Side-chain preferences of a minibinder against the Sm domain of LSM12 homolog A

The target is the Sm domain of LSM12 homolog A from Drosophila melanogaster. Its binding site consists mainly of beta strands, bordered by loops and a short helical segment.

Target sequence: VNAVNDCFSIGSTVVCTTCFNEEVEGEVLAFDHNTKMLILKCRSKSTEELSDIYAMNLSLCSNVQVIKEC

The starting design is a 94-residue minibinder: SKYIFIIRVKAKDKDGKEANVRIRLPPSFLLGNIEELVARFRRLLPDYEFVKMSEKEIEKIIEDMEKEVKEEEKEEFEKVKKNIRKFLDLLNEQ

Computed backbone of the complex, before any changes:
């Protein structure tokens, strides 16, 4: 997946569509090419003290889109 | 695979702020080498420290996962449940 290396630069914003048709949008914290594990920090708004970190496997995503490149 | 199990744990960043970590894994990852899976996950989040979990908290995490499992997925969940517990125990060992 050629776009994966370019899209998954740390700091980029991506939207992943899961096999349940759920969209997860977040900033790339890490990507492991060997396992296809993508880790996203999902947007914290305002003064929230808690962040949502999603660790997901790209083989379980039907689509991944880069929204903003780092 | 169509099945995803979601493990919910907490971690602290370098500033001590908590984050909810939602780990979405297919059964195949949970049937494999759990020590290697945990090690890879730690390397992917070097700036975070997982919050230590009591035995009761681990049991609640697994119970909550089981509540989210659809009827058609229950048999598969039972196959991986022991490895989910091992995953959580190993996260505690940081």
């Amino acid at each position: 997946v050629n776009a994966v290396n370019d899209c998954f630069s740390i700091g980029s914003t991506v939207v992943c569509t899961t096999c349940f048709n759920e969209e997860v949008e977040g900033e790339v914290l890490a990507f492991d090419h060997n396992t296809k594990m993508l880790i996203l920090k999902c947007r914290s708004k305002s003064t929230e003290e808690l962040s949502d970190i999603y660790a997901m496997n790209l083989s379980l995503c039907s689509n991944v889109q880069v929204i903003k490149e780092c | 695979s169509k099945y995803i199990f979601i493990i919910r744990v907490k971690a602290k960043d370098k500033d001590g702020k908590e984050a909810n970590v939602r780990i979405r894994l297919p059964p195949s990852f949970l049937l494999g080498n759990i020590e290697e899976l945990v090690a890879r996950f730690r390397r992917l989040l070097p700036d975070y420290e997982f919050v230590k979990m009591s035995e009761k908290e681990i049991e609640k995490i697994i119970e909550d996962m089981e509540k989210e499992v659809k009827e058609e997925e229950k048999e598969e969940f039972e196959k991986v449940k022991k490895n989910i517990r091992k995953f959580l125990d190993l996260l505690n060992e940081q």

The binder's second strand pairs with the target backbone at S51, I53 and A55, while its first two helices cover target D32, T35, M37 and I39. All structures and changes in binding described here come from computation, not measurement. Each trial mutates the incumbent, the best design so far.

Trial 1 introduces R to E at position 24, in the second strand, and F to M at position 29, in the first helix. Predicted binding rises sharply, and this variant becomes the incumbent. Binder residue 24 keeps its backbone bond to target A55 but exchanges a salt bridge with target E22 and contact with M56 for packing against F20 and Y54, with a hydrogen bond to the latter. The flexible methionine retains target T35 and M37 but leaves N57. Either mutation could account for the gain.

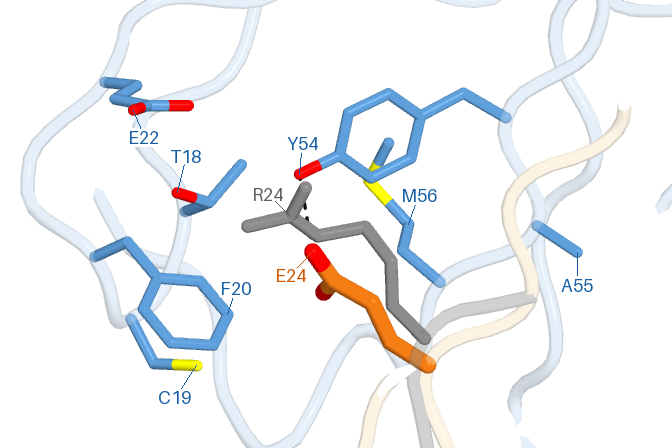
R to E at position 24 near target F20, E22 and Y54, with the old side chain gray, the new one orange and target residues blue. Here and below, any dashes link polar atoms that lie close in one sampled model; the description keeps to bonds found in a majority of the models.

Trial 2 combines R to I at position 22 with Y to V at loop position 48, and is predicted to be detrimental to binding. Isoleucine preserves the strand pairing but cannot supply arginine's hydrogen bond to target Y54. Valine still meets target I53, although with a smaller side chain. The missing bond or reduced coverage may explain the decline, and the incumbent stands.

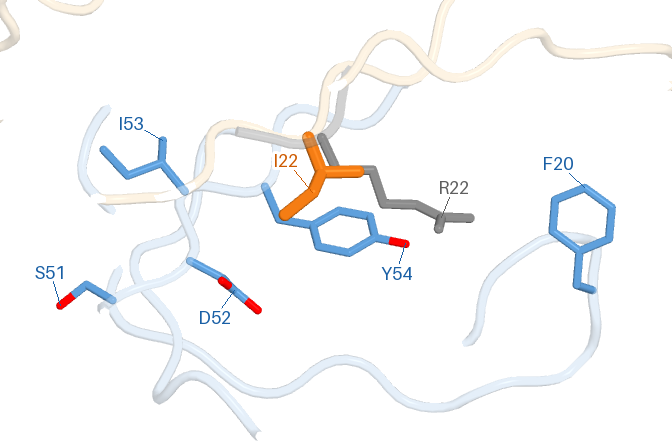
R to I at position 22, beside target D52, I53 and Y54.

In trial 3, A to Y at position 19 and R to S at position 22 move predicted binding in neither direction, and are not kept. Serine also forfeits the hydrogen bond to target Y54, while the tyrosine, on the same strand, retains target I53 and trades D52 for K41, L50 and S51. Its wider reach may offset a loss, or the arginine may be dispensable.

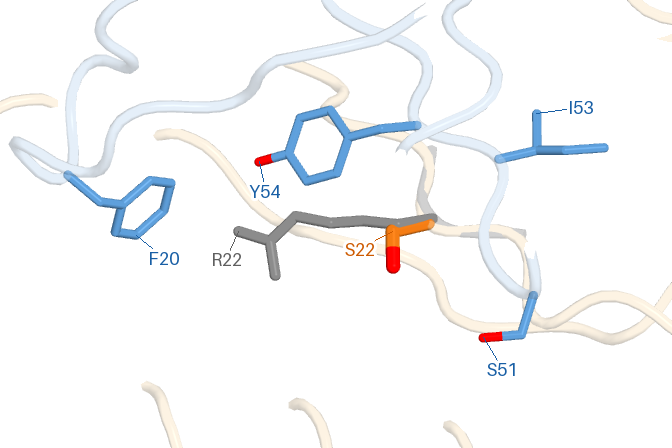
R to S at position 22, beside target I53 and Y54.

Trial 4 makes N to H at position 20 and R to Y at position 22, and predicted binding goes down, so both are discarded. The backbone bonds of binder residue 20 shift from target D52 and I53 to S51 and I53. Tyrosine lies against target D52 and Y54 without arginine's hydrogen bond. Two rings may be awkward to accommodate along this paired strand.

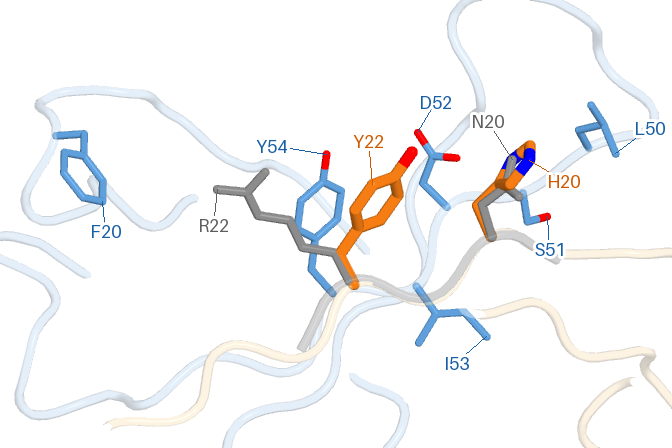
R to Y at position 22 and N to H at position 20, along target S51, D52, I53 and Y54.

Applied in trial 5, I to T at position 6 and R to L at position 40 are predicted to be neutral, leaving the incumbent in place. In the first strand, the smaller, polar threonine loses contact with target F20. In the second helix, leucine stays against target D32 and T35 but gives up the salt bridge to D32. A new bridge from binder R22 to target E22 may help compensate.

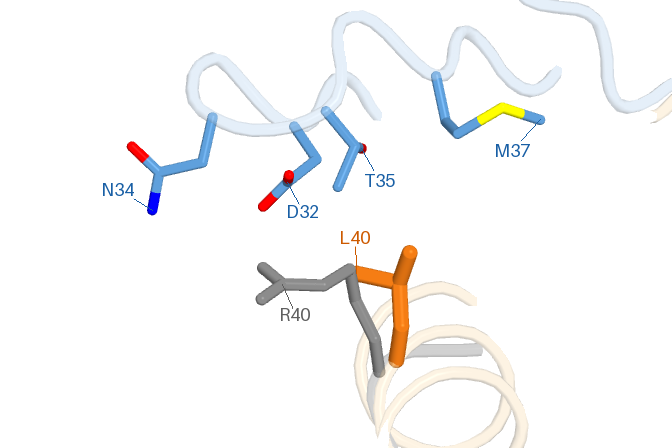
R to L at position 40, near target D32, T35 and M37.

For trial 6, A to S at position 19 and E to I at position 24, the predicted direction is slightly downward, and neither is retained. Serine keeps target I53 while exchanging D52 for S51. Isoleucine meets target M56 instead of F20 and Y54, suggesting that a branched side chain here may cover those rings less well.

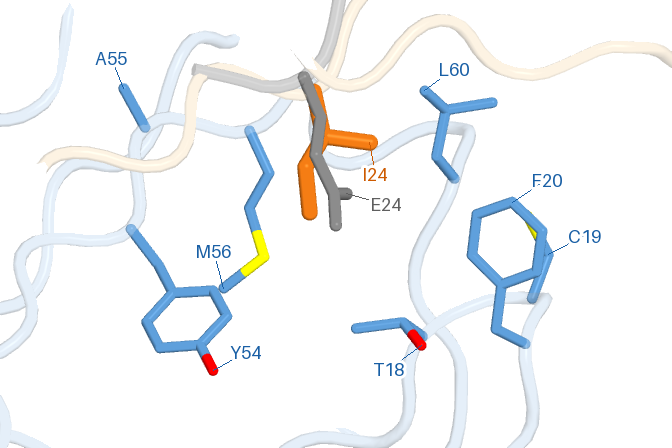
E to I at position 24, among target F20, Y54 and M56.

With E to M at position 24 and L to T at loop position 45 in trial 7, predicted binding stays put, as does the incumbent. Methionine loses the hydrogen bond to target Y54 but keeps F20 and adds M56, while threonine only grazes target I39, against which leucine rested. A negative charge at binder position 24 therefore seems unnecessary, and reaching target F20 may matter more.

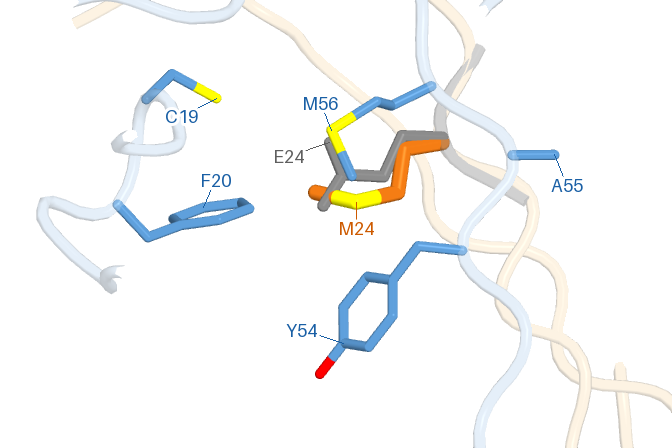
E to M at position 24, among target F20, Y54 and M56.

Trial 8 applies K to M at position 2 and I to K at position 6, a pair predicted to be probably detrimental and not carried forward. Methionine gives the binder's opening loop a contact with target L60, and lysine still touches target F20. Placing a charge beside that ring may be costly, as may the loss of the hydrogen bond from binder E24 to target Y54.

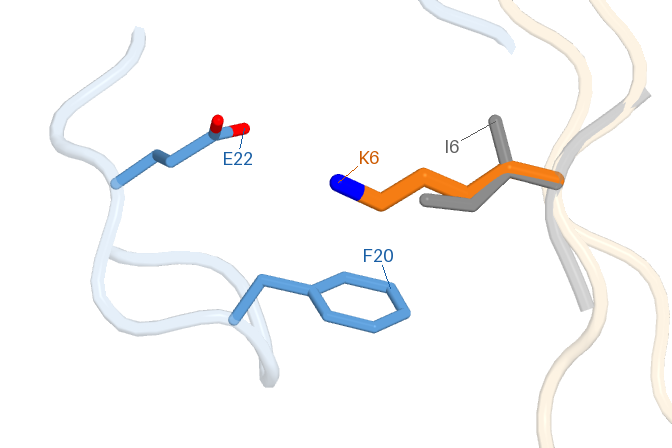
I to K at position 6, near target F20 and E22.

Trial 9 pairs I to M at position 23 with R to L at position 40. Predicted binding moves slightly upward, making this the incumbent. Methionine, in the second strand, touches target A55 more lightly than isoleucine did. Leucine again rests against target D32 and T35, and binder R43 now takes over the salt bridge to D32. That handover may preserve charge pairing beside a more hydrophobic contact, although neither mutation is tested alone.

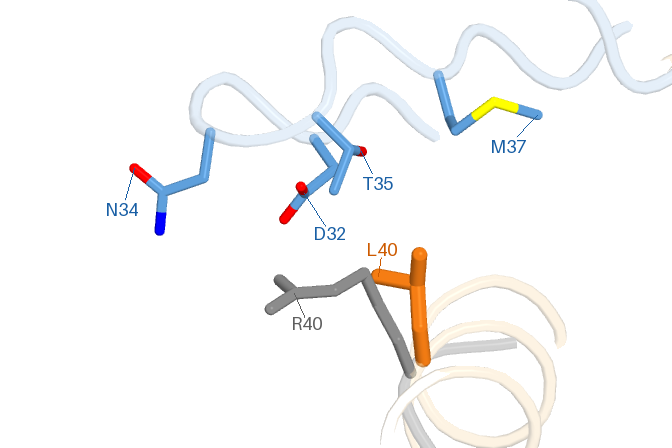
R to L at position 40, beside target D32, N34 and T35.

Trial 10 introduces R to M at position 43 and R to F at position 85, and predicted binding holds steady, so neither is adopted. Methionine reduces the salt bridge with target D32 to a glancing contact, while position 85, in the fourth helix, has no lasting target contact with either residue. Pairing that aspartate's charge thus appears optional.

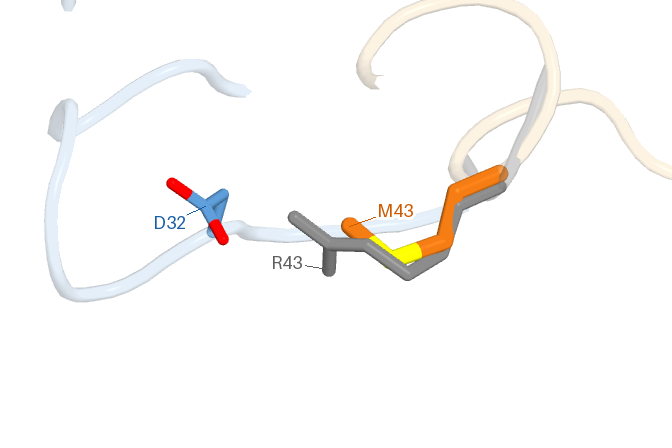
R to M at position 43, beside target D32.

In trial 11, K to N at position 2 and N to I at position 20 are expected to be neutral for binding, and the incumbent remains. Binder residue 2 only brushes target L60 in either form. Isoleucine keeps the backbone bonds to target D52 and I53 and adds packing against L50 and S51. These loop contacts may contribute little, or be offset by hydrogen bonds lost at target Y54.

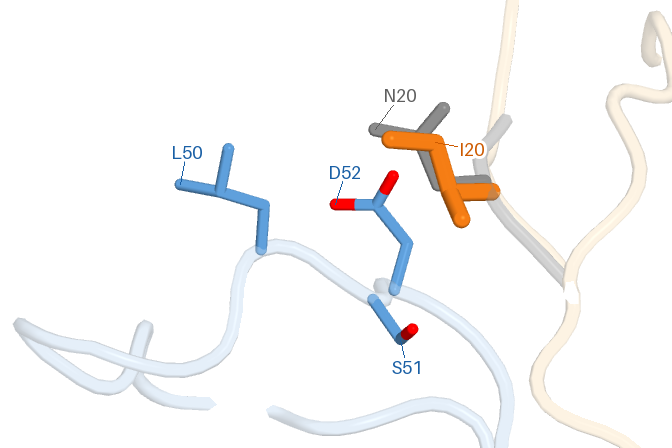
N to I at position 20, near target L50, S51 and D52.

Trial 12 makes I to A at position 4 and E to V at position 18. The predicted direction is upward, and both pass into a new incumbent. In the opening loop, isoleucine touched target C19, F20 and L60, whereas alanine touches only F20. Valine, in the second strand, removes a carboxylate that lay marginally against target D52. Relief of crowding or of charge repulsion could each help. Binder R22 also gains a salt bridge to target E22, although binder E24 now sits near that same negative charge.

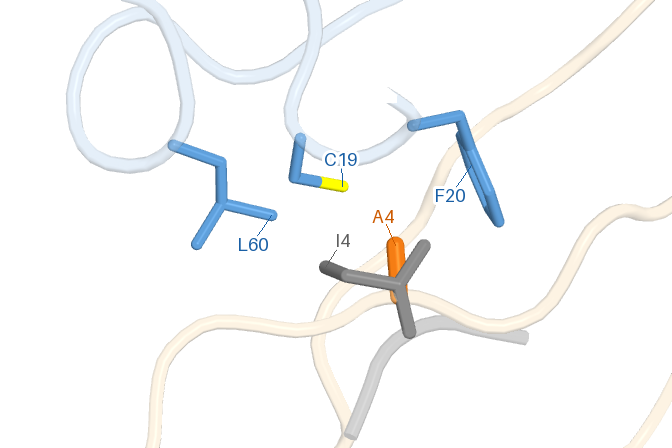
I to A at position 4, facing target C19, F20 and L60.

After L to M at position 45 and E to K at position 75 in trial 13, computed binding is about the same, and neither is kept. Methionine covers target I39 and I53 as leucine did, consistent with their similar size and hydrophobicity. Position 75, in the fourth helix, makes no persistent target contact with either charge.

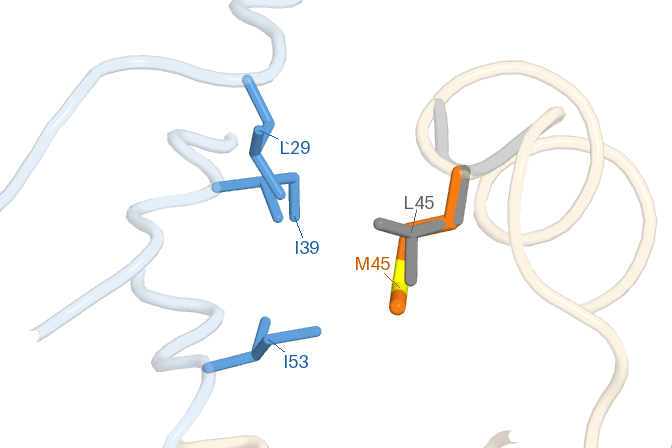
L to M at position 45, near target L29, I39 and I53.

Trial 14 applies A to I at position 4 and D to E at position 64, which together are predicted to weaken binding and are set aside. Isoleucine regains target C19 and L60, while the bridge from binder R22 to target E22 disappears. Because the third-helix mutation at position 64 is conservative and outside the interface, position 4 is the likelier cause, in agreement with trial 12.

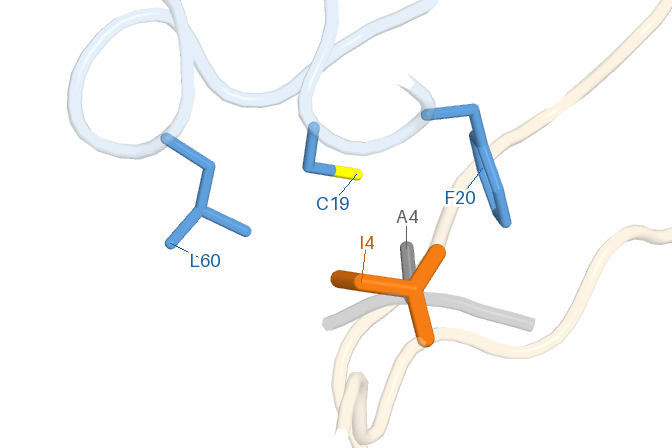
A to I at position 4, facing target C19, F20 and L60.

In trial 15, E to V at position 49 and I to K at position 58 give no clear shift in predicted binding, and the incumbent is retained. These positions, in a loop and the third helix respectively, engage the target neither before nor after, which plausibly explains their tolerance of altered charge.

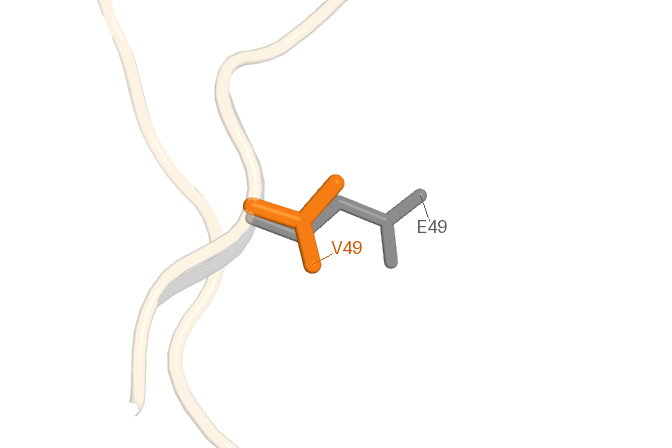
E to V at position 49, with no target residue close enough to be drawn.

The best design overall is that of trial 12, predicted to bind far better than the start. It carries A4, V18, M23, E24, M29 and L40, accumulated through trials 1, 9 and 12, and its interface is modelled with confidence.

Final sequence: SKYAFIIRVKAKDKDGKVANVRMELPPSMLLGNIEELVALFRRLLPDYEFVKMSEKEIEKIIEDMEKEVKEEEKEEFEKVKKNIRKFLDLLNEQ

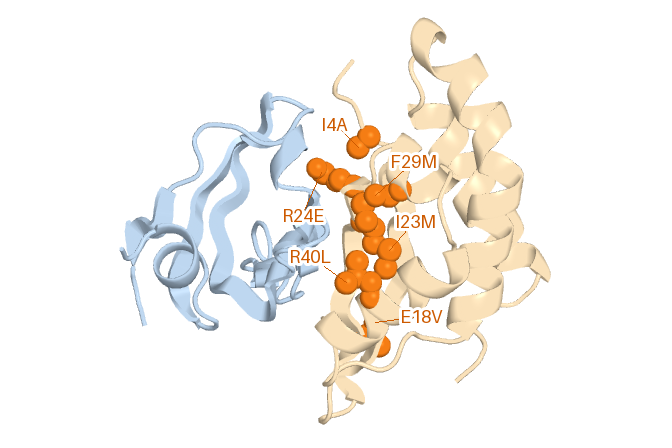
The final complex, with the target pale blue, the binder pale orange and side chains that differ from the start as orange spheres.

The predictions favor a binder whose positions 20, 22 and 24 pair with the target backbone at I53 and A55, flanked by hydrophobic side chains. Binder L25 and M29 cover target M37, binder F41, L44 and L45 cover target I39, and binder V21 and Y48 meet target I53. Around target F20, the preferred combination is a small residue at position 4, an uncharged one at 6, and an unbranched glutamate or methionine at 24. Arginine suits position 22, although serine is tolerated alongside tyrosine at 19, and leucine suffices at 40. The predictions argue against isoleucine at 4, isoleucine or tyrosine at 22 and, more tentatively, isoleucine at 24 and lysine at 6. Since every mutation comes paired with another, these preferences remain inferences, but they suggest that this site rewards a comfortable side-chain fit more than additional contacts.